A phenylalanine on one of the target's helices is the most distinctive residue of this site, an aromatic surface that shares its helix with a glutamine, a serine and a histidine. The target is a bacterial Mrr restriction endonuclease-like protein, possibly a single domain of it, and the binder is a nanobody. Every structure here was predicted, and every statement about binding was inferred from those models, with nothing measured.

Target sequence: MNNKKYYIWQLASFLASHNMKMSGEELAEHLNRNNFLTNYGTTYQGGRGTYKLIKETWKWVQEDLNLSDEAEKIANSFVKPDGTYAYQ

Starting nanobody: EVQLVESGGGLVQPGGSLTLSCAASGFTFSYDFMAWYRQAPGKKRELVAGIFSDGGTYYDDSVKGRFTISRDNAKNSVYLQMNSLRAEDTAVYYCARFSVNGRTGSHEVWGQGTLVTVSS

Co-folded model of the target and the binder:
Amino acid sequence: MNNKKYYIWQLASFLASHNMKMSGEELAEHLNRNNFLTNYGTTYQGGRGTYKLIKETWKWVQEDLNLSDEAEKIANSFVKPDGTYAYQ
Amino acid sequence: EVQLVESGGGLVQPGGSLTLSCAASGFTFSYDFMAWYRQAPGKKRELVAGIFSDGGTYYDDSVKGRFTISRDNAKNSVYLQMNSLRAEDTAVYYCARFSVNGRTGSHEVWGQGTLVTVSS
Repeated sequence: MNNKKYYIWQLASFLASHNMKMSGEELAEHLNRNNFLTNYGTTYQGGRGTYKLIKETWKWVQEDLNLSDEAEKIANSFVKPDGTYAYQ
Repeated sequence: EVQLVESGGGLVQPGGSLTLSCAASGFTFSYDFMAWYRQAPGKKRELVAGIFSDGGTYYDDSVKGRFTISRDNAKNSVYLQMNSLRAEDTAVYYCARFSVNGRTGSHEVWGQGTLVTVSS
């Protein structure tokens, strides 16, 4: 559980350092390739399945860890197909 | 304090091979991304290859199939095997570490660089 959230945060920090964005589809492929499965033990089916994880990671970093600058990296690193942020 | 020290650079002919090493000291985190960057004169620094703590890798298209990144977490070390070297691979190569910590946030550390020259 926390391993996935740390992985998302680490990835967001990397993306922010390089001024890069990742789509939910790209994130799903990345998670599946690295065996980060859904809570049901299945692979991520497209980008939609990742938006909850992104939101939960943002909430954890913002609200539980109180690291607002880091939470903003998460909010700004992932985008929907229309170019809007996956969570804000 | 974390320090990164690169080694293994040098002069090599086109088609040759080199192995770069990066030794990290000062701490170990299980949630990091370690990477090799390169910077040629007059160009901006570019990401060459990276490896996550869980073994996931990234390669720039210009080096796919020729370069292999690996890590030894027990030794806190990252390696870049460079094969089929070309003149355009000539650059200073930098090791970098990107990590996150639940108390202090994200951290970015760079090595001093090691020069790779590919010349006939």

Numbering runs sequentially along each chain and follows no antibody scheme. In the starting model, CDR1 placed Tyr31 against the target's Asn3 and Tyr6, Asp32 at its Gln10 and Phe33 on its Phe14. The nanobody's framework added Leu47 on that same phenylalanine and Tyr37 on target His18. Phe52 of CDR2 lay among target Tyr7, Gln10, Leu11 and His30, while CDR3 contributed Phe98, Val100 and Ser106. Each candidate was made from, and compared with, the best design so far, called the reference.

## Candidate 1: D32Y and F52H

With D32Y and F52H, the nanobody ranked far lower than the start. Asp32 had made a backbone hydrogen bond with target Gln10, and Phe52 had covered a patch including target Tyr7 and Leu11. No reliable pose emerged. A polar imidazole may suit that patch poorly, but the bulky Tyr32 could equally have been responsible.

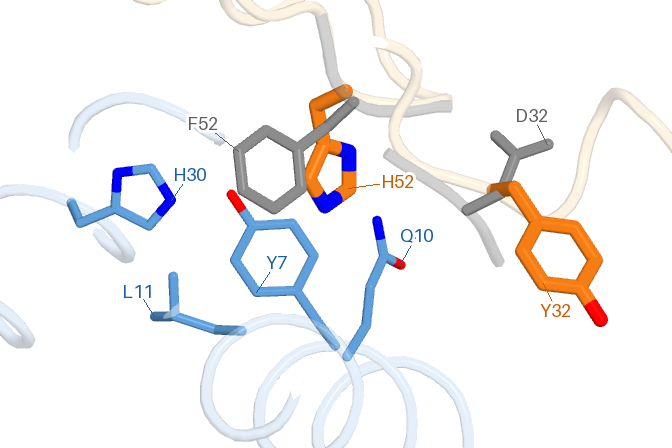
F52H and D32Y laid onto the reference pose near target Tyr7, Gln10, Leu11 and His30, with old side chains gray, new ones orange and target residues blue. The close-ups each come from a single predicted structure, whose polar contacts are dashed; the description keeps to bonds found in a majority of the models.

## Candidate 2: Y31F, F98H and V100F

Predicted affinity decreased sharply with Y31F, F98H and V100F. In the reference, Tyr31 hydrogen-bonded to target Asn3, Phe98 leaned on target His18, and Val100 nestled against target Tyr6, Trp9 and Gln10. The candidate could not be placed with confidence, so crowding by the larger Phe100 is only one plausible cause.

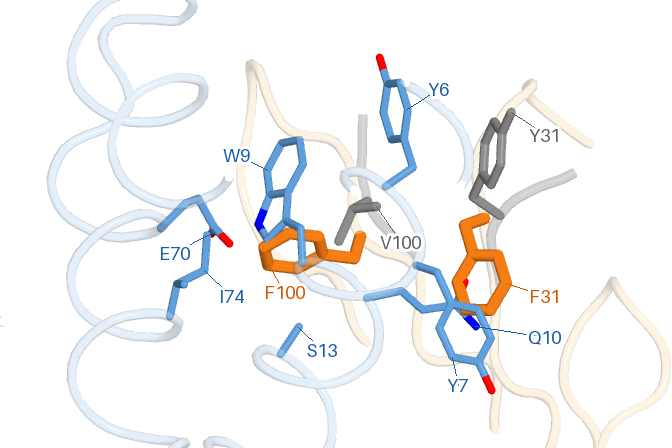
V100F and Y31F on the reference pose, with target Tyr6, Tyr7, Trp9 and Gln10.

## Candidate 3: F33Y and F98T

Pairing F33Y with F98T left the ranking essentially unchanged. Tyr33 kept the contact with target Phe14, spread onto Gln10 and Ser13, and hydrogen-bonded to Gln10 and Ser17 of the same helix. Thr98 gave up target His18 and only grazed Ser13. Gain and loss may have cancelled, and neither mutation was kept.

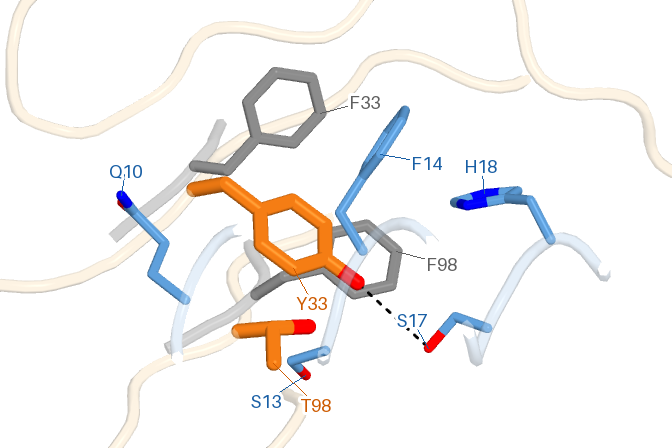
F33Y and F98T beside target Gln10, Ser13, Phe14, Ser17 and His18.

## Candidate 4: Y31T

Y31T alone was predicted to bind about as well as the reference, which stayed in place. The tyrosine's contacts with target Asn3 and Tyr6 gave way to a backbone hydrogen bond with target Gln10. In this pose, the ring appeared dispensable.

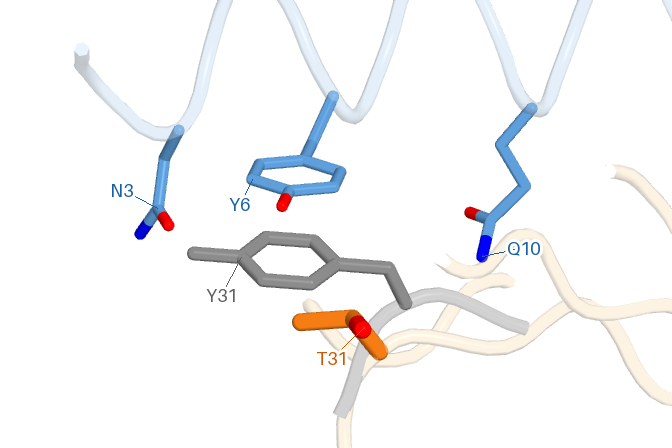
Y31T with target Asn3, Tyr6 and Gln10.

## Candidate 5: Y31G, G102Y and S106L

The combination of Y31G, G102Y and S106L was expected to be a much weaker binder, and it yielded no trustworthy complex. Ser106 had hydrogen-bonded to target Glu70 and Lys73, which a leucine side chain cannot do. Gly102 had skimmed target Trp9 and Leu65, where a tyrosine might lack room, and the ring at binder position 31 was gone too.

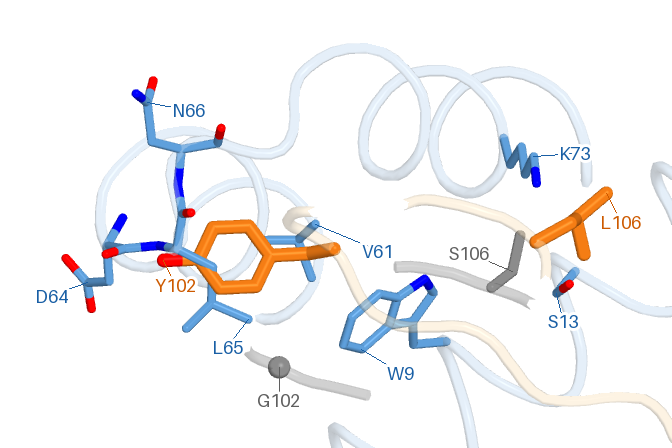
G102Y and S106L on the reference pose, near target Trp9, Ser13, Leu65 and Lys73.

## Candidate 6: D54G

D54G, in CDR2, ranked higher and became the reference. Asp54 had only brushed target Asn34 and Phe36, and Gly54 was similarly peripheral, near target Asn34 and Asn35. The contacts do not explain the gain. Removing a carboxylate that had no good partner may have helped, as may a change in the loop's preferred shape.

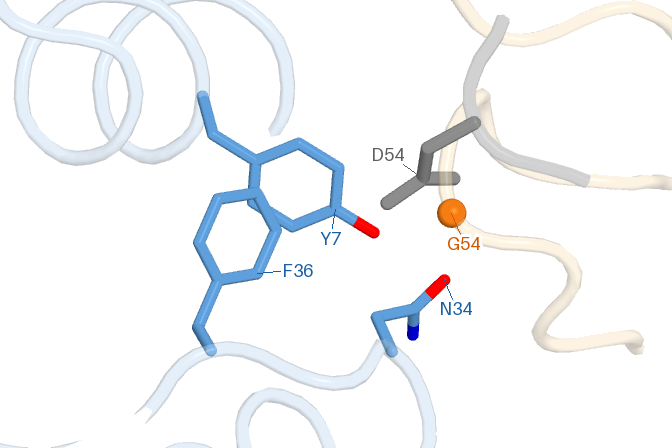
D54G near target Tyr7, Asn34 and Phe36.

## Candidate 7: S106G

The modelled interface deteriorated with S106G. Glycine preserved the backbone hydrogen bond with target Glu70 but lost the serine's other bonds to target Ser13, Glu70 and Lys73. Extra packing by binder Phe33 and Val100 did not compensate. Because this mutation came alone, it suggests fairly directly that the hydroxyl mattered in this polar corner.

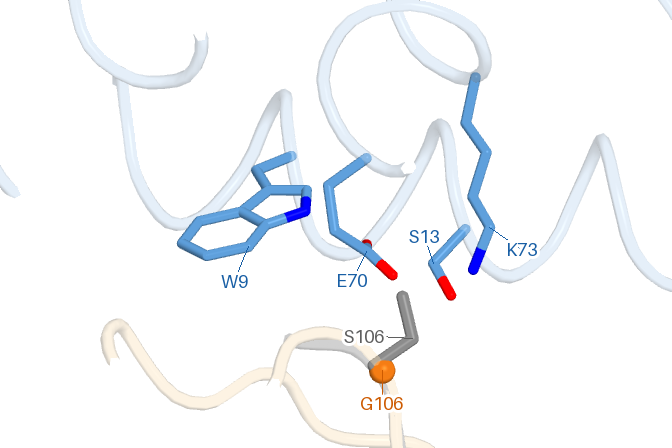
S106G with target Trp9, Ser13, Glu70 and Lys73.

## Candidate 8: Y31K and G54A

The candidate carrying Y31K and G54A was predicted to bind worse. Lys31 exchanged contacts with target Asn3 and Tyr6 for a backbone hydrogen bond with Gln10, while Ala54 settled against target Phe36. Threonine had made the same exchange at no evident cost, so these contacts leave the decline unexplained.

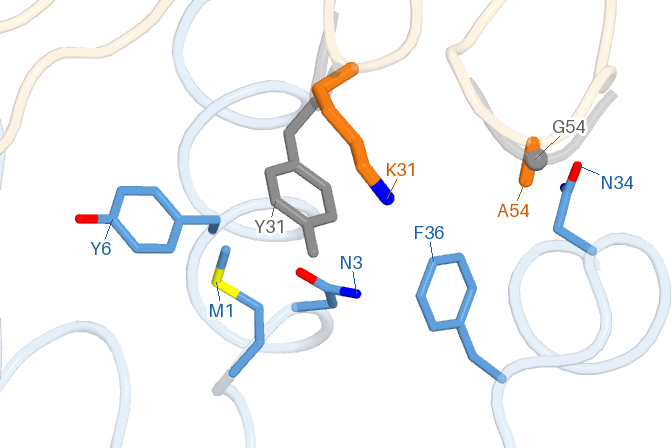
Y31K and G54A with target Asn3, Tyr6, Asn34 and Phe36.

## Candidate 9: F33T and E108Q

Predicted affinity increased with F33T and E108Q, and both were carried forward. Thr33 still touched target Phe14 and added a hydrogen bond to Gln10. Meanwhile binder Phe52 reached target Phe14, and binder Leu47 reached target His18, perhaps because the smaller residue let them approach. Gln108, like the glutamate, hardly met target Ser17. The contacts point toward Thr33, although the lost charge may also have contributed.

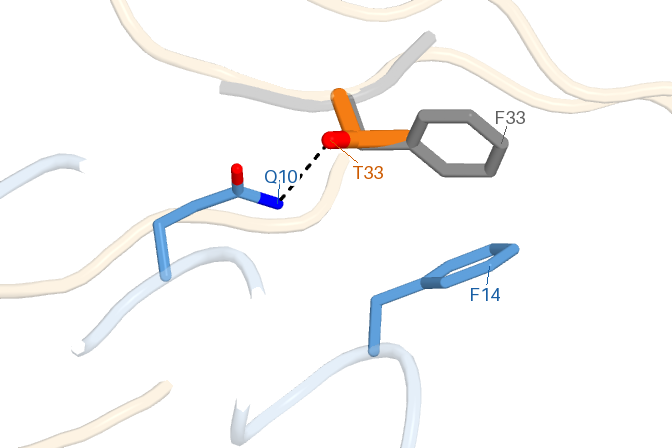
F33T beside target Gln10 and Phe14.

## Candidate 10: F52S and G105I

F52S with G105I ranked far lower, and its position on the target was uncertain. Serine could hardly replace the ring that had rested on target Phe14 and His30. Isoleucine also added branched bulk where Gly105 had passed close to target Trp9, Leu67 and Glu70. Either might have sufficed.

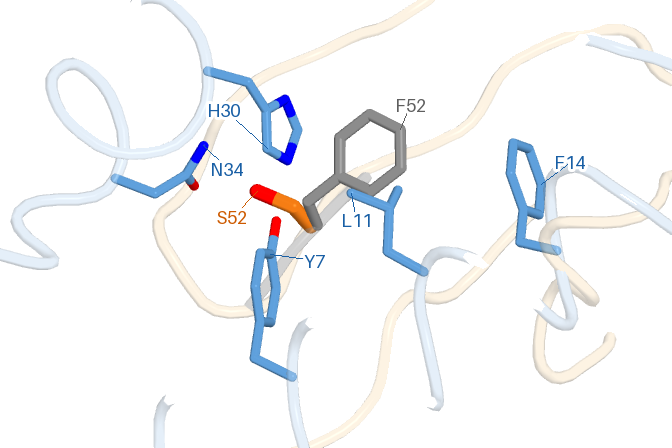
F52S on the reference pose, among target Tyr7, Leu11, Phe14, His30 and Asn34.

## Candidate 11: T33F and V100A

Combining T33F with V100A produced a much weaker predicted binder with no dependable pose. The reversion removed the hydroxyl of Thr33, a residue that had hydrogen-bonded to target Gln10, and alanine shortened a side chain lying on target Trp9 and Gln10. Since earlier designs had docked with Phe33, trimming Val100 probably contributed.

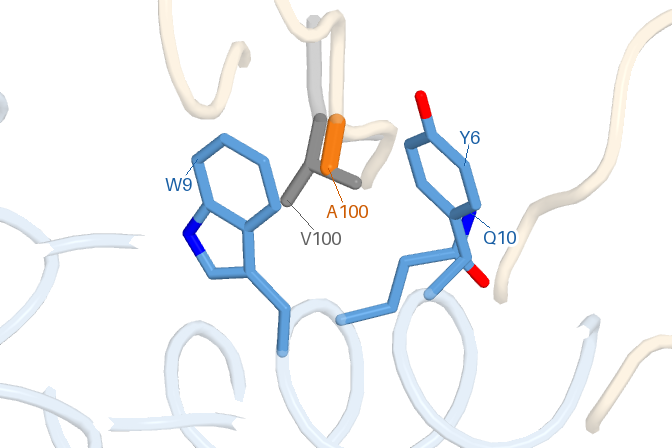
V100A with target Tyr6, Trp9 and Gln10.

## Candidate 12: G54L, G55L and R103L

The modelled interface improved greatly with G54L, G55L and R103L, making this the new reference. Only Leu55 found substantial packing, on target Arg33, whose aliphatic stem can suit a leucine. Leu54 stayed at the fringe of target Asn34, and Leu103 at that of target Leu67.

The surroundings changed as well. Binder Phe52 gained backbone hydrogen bonds with target Tyr7 and Asn34, and binder Ser53 bonded to target His30. Binder Gly56 lost its bond with Asn34, and Tyr31 left target Asn3, now lying on target Tyr7 and Phe36. Replacing adjacent glycines may have reseated CDR2, but no single leucine can be credited.

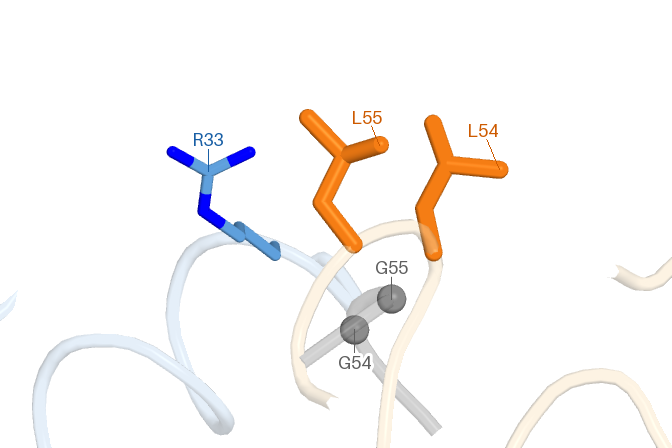
G55L and G54L near target Arg33, with the old binder laid onto the new pose.

## Candidate 13: Y31I and F98M

Y31I plus F98M was predicted to bind far worse. Ile31 lost the tyrosine's packing on target Tyr7 and Phe36, and Met98 met target His18 instead of Ser13 and Phe14. The pose shifted, and binder Thr33 lost its hydrogen bonds with target Gln10. New contacts from CDR2 did not make up for this, suggesting that one or both rings helped hold the orientation.

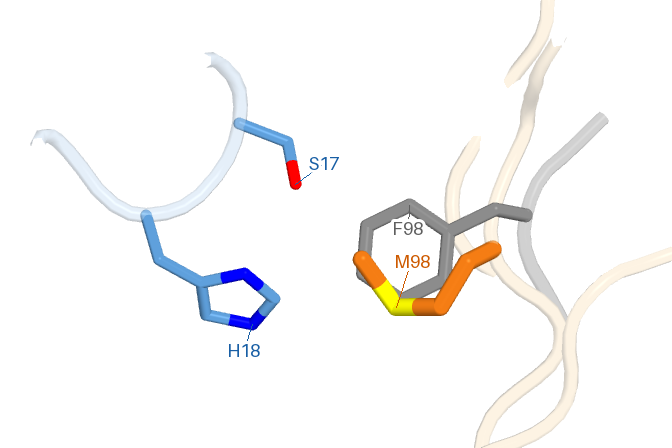
F98M near target Ser17 and His18, with the old binder laid onto the new pose.

## Candidate 14: Y31H and T33N

With Y31H and T33N, predicted affinity decreased steeply. His31 found no stable partner in place of target Tyr7 and Phe36. Asn33, though able to hydrogen-bond, merely grazed target Gln10 and no longer covered Phe14. The nanobody moved, and its Phe52 and Ser53 lost their recently acquired hydrogen bonds.

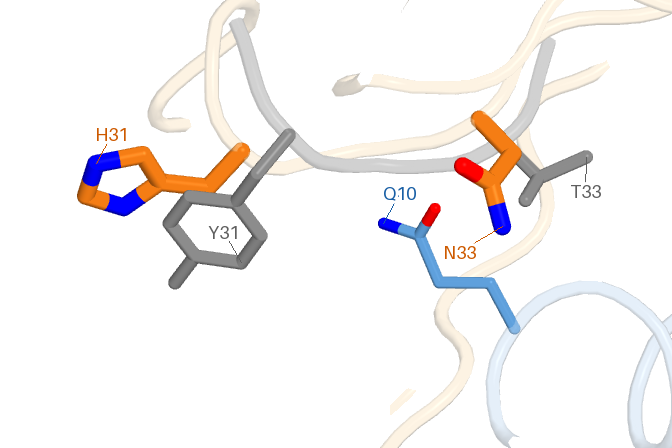
Y31H and T33N near target Gln10, with the old binder laid onto the new pose.

## Candidate 15: G102P and S106Y

The CDR3 mutations G102P and S106Y together ranked far lower. Pro102 gained packing on target Tyr6 and Leu65, but Tyr106 simply rested on target Ser13, without the serine's hydrogen bonds to Ser13, Glu70 and Lys73. Backbone bonds at binder Thr33 and Phe52 also disappeared. A tyrosine probably holds its hydroxyl too far out to replace serine, and proline may have constrained the loop.

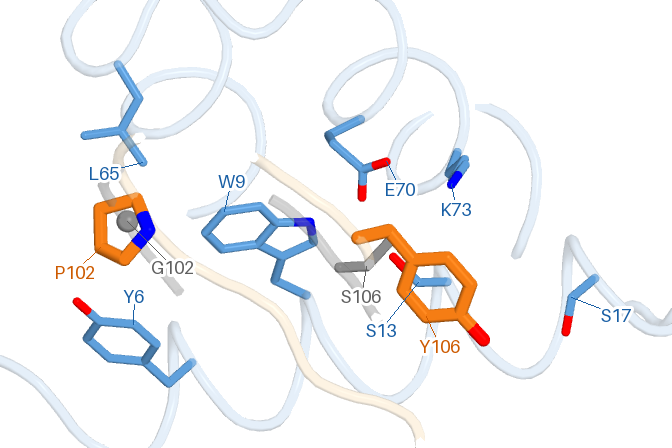
S106Y and G102P with target Tyr6, Ser13, Leu65, Glu70 and Lys73.

## Candidate 16: D32Y, A35Y and V100H

D32Y, A35Y and V100H were together expected to give a far weaker binder, and no convincing pose was found. Asp32 and Ala35 had made only glancing contact with target Gln10 and Phe14, respectively, whereas Val100 had fitted against target Tyr6, Trp9 and Gln10. Every replacement was larger, so crowding is a reasonable guess.

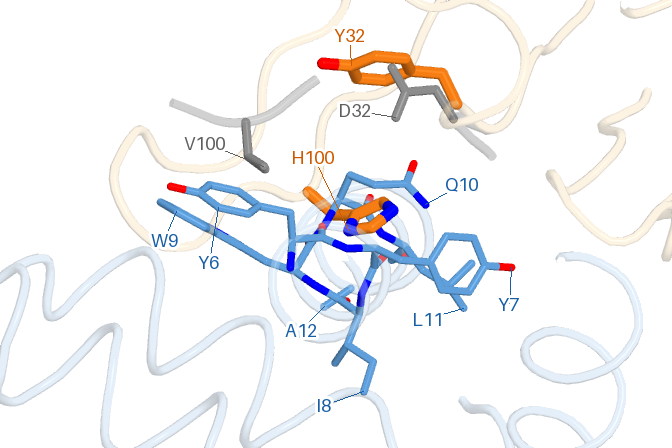
V100H and D32Y on the reference pose, along target Tyr6 through Ala12.

## Candidate 17: T33I

T33I ranked about level with the reference, so threonine was retained. Isoleucine gave up the hydrogen bonds with target Gln10 but packed more widely, on target Tyr7, Gln10, Leu11 and Phe14. Both side chains are beta-branched, and nonpolar contact apparently could substitute for polar bonding here.

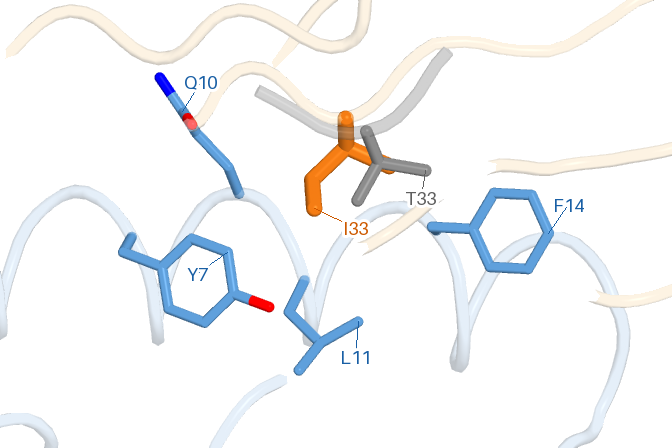
T33I among target Tyr7, Gln10, Leu11 and Phe14.

## Candidate 18: L55G, G102Y and S106P

A large drop in predicted affinity followed L55G, G102Y and S106P. These removed the side chain lying on target Arg33, put a ring near target Trp9, and eliminated the hydroxyl facing target Ser13, Glu70 and Lys73. The resulting model was too uncertain to show new contacts, and the effects cannot be separated.

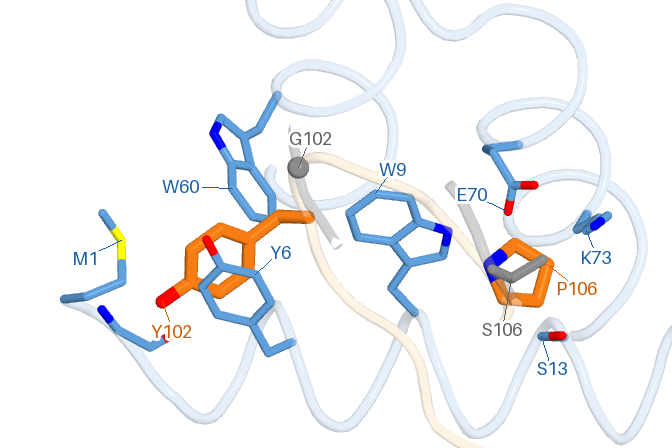
S106P and G102Y on the reference pose, with target Tyr6, Trp9, Ser13, Glu70 and Lys73.

## Candidate 19: Y31N and T33P

The nanobody with Y31N and T33P was predicted to bind much worse and lacked a well-defined pose. Asparagine offers little of the surface that Tyr31 had presented to target Tyr7 and Phe36. Proline has neither a hydroxyl nor a backbone NH, so it would probably disrupt the bonding between Thr33 and target Gln10.

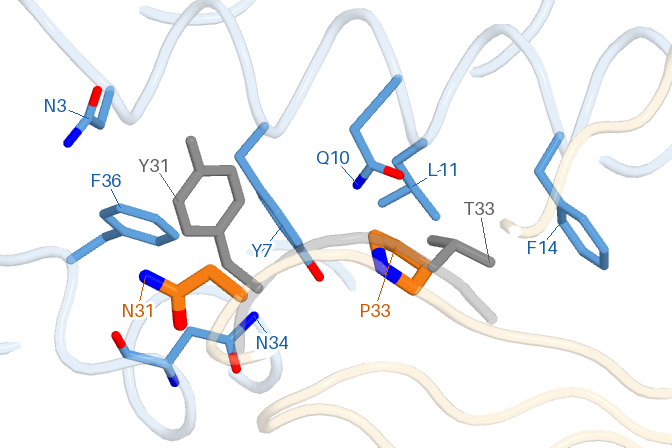
Y31N and T33P on the reference pose, near target Tyr7, Gln10, Phe14 and Phe36.

## The best design and what the target favors

Candidate 12 was the best of the series and ranked far higher than the start, from which it differed by F33T, D54L, G55L, R103L and E108Q.

Final nanobody: EVQLVESGGGLVQPGGSLTLSCAASGFTFSYDTMAWYRQAPGKKRELVAGIFSLLGTYYDDSVKGRFTISRDNAKNSVYLQMNSLRAEDTAVYYCARFSVNGLTGSHQVWGQGTLVTVSS

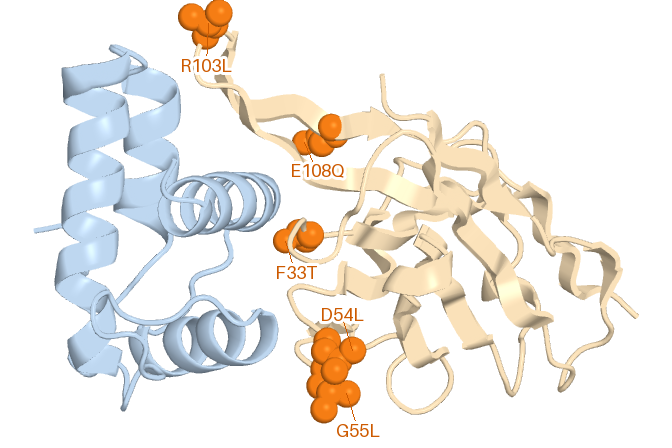
The whole final complex, with the target pale blue, the binder pale orange and side chains that differ from the start as orange spheres.

Its confidently predicted interface centered on the target helix running through Tyr6, Gln10, Phe14 and His18. Binder Thr33, Leu47, Phe52 and Phe98 surrounded target Phe14, with Phe52 also reaching target Leu11, Met22 and His30. Binder Tyr37 held target His18, and binder Tyr58 lay on target Met20.

The predictions favor a small hydroxyl side chain at binder position 106, facing target Ser13, Glu70 and Lys73, and a beta-branched residue, threonine or isoleucine, at position 33. Single mutations support both points. On the less direct evidence of combined mutations, they favor phenylalanines at binder positions 52 and 98, and a valine-sized group at 100 against target Tyr6, Trp9 and Gln10. They also favor replacing the binder's Asp54, with leucines at 54, 55 and 103 faring best as a set. Binder Tyr31 was replaceable by threonine in the starting pose, but seems worth keeping once it lies on target Tyr7 and Phe36.

The predictions disfavor candidates that add bulk at binder positions 32, 100, 102 or 106, make position 52 polar, or put proline into the contacting loops, although each of these was tested only alongside other mutations. Overall, they favor aromatic and aliphatic cover around the target's Phe14, with compact side chains where CDR3 passes its Trp9 and Glu70.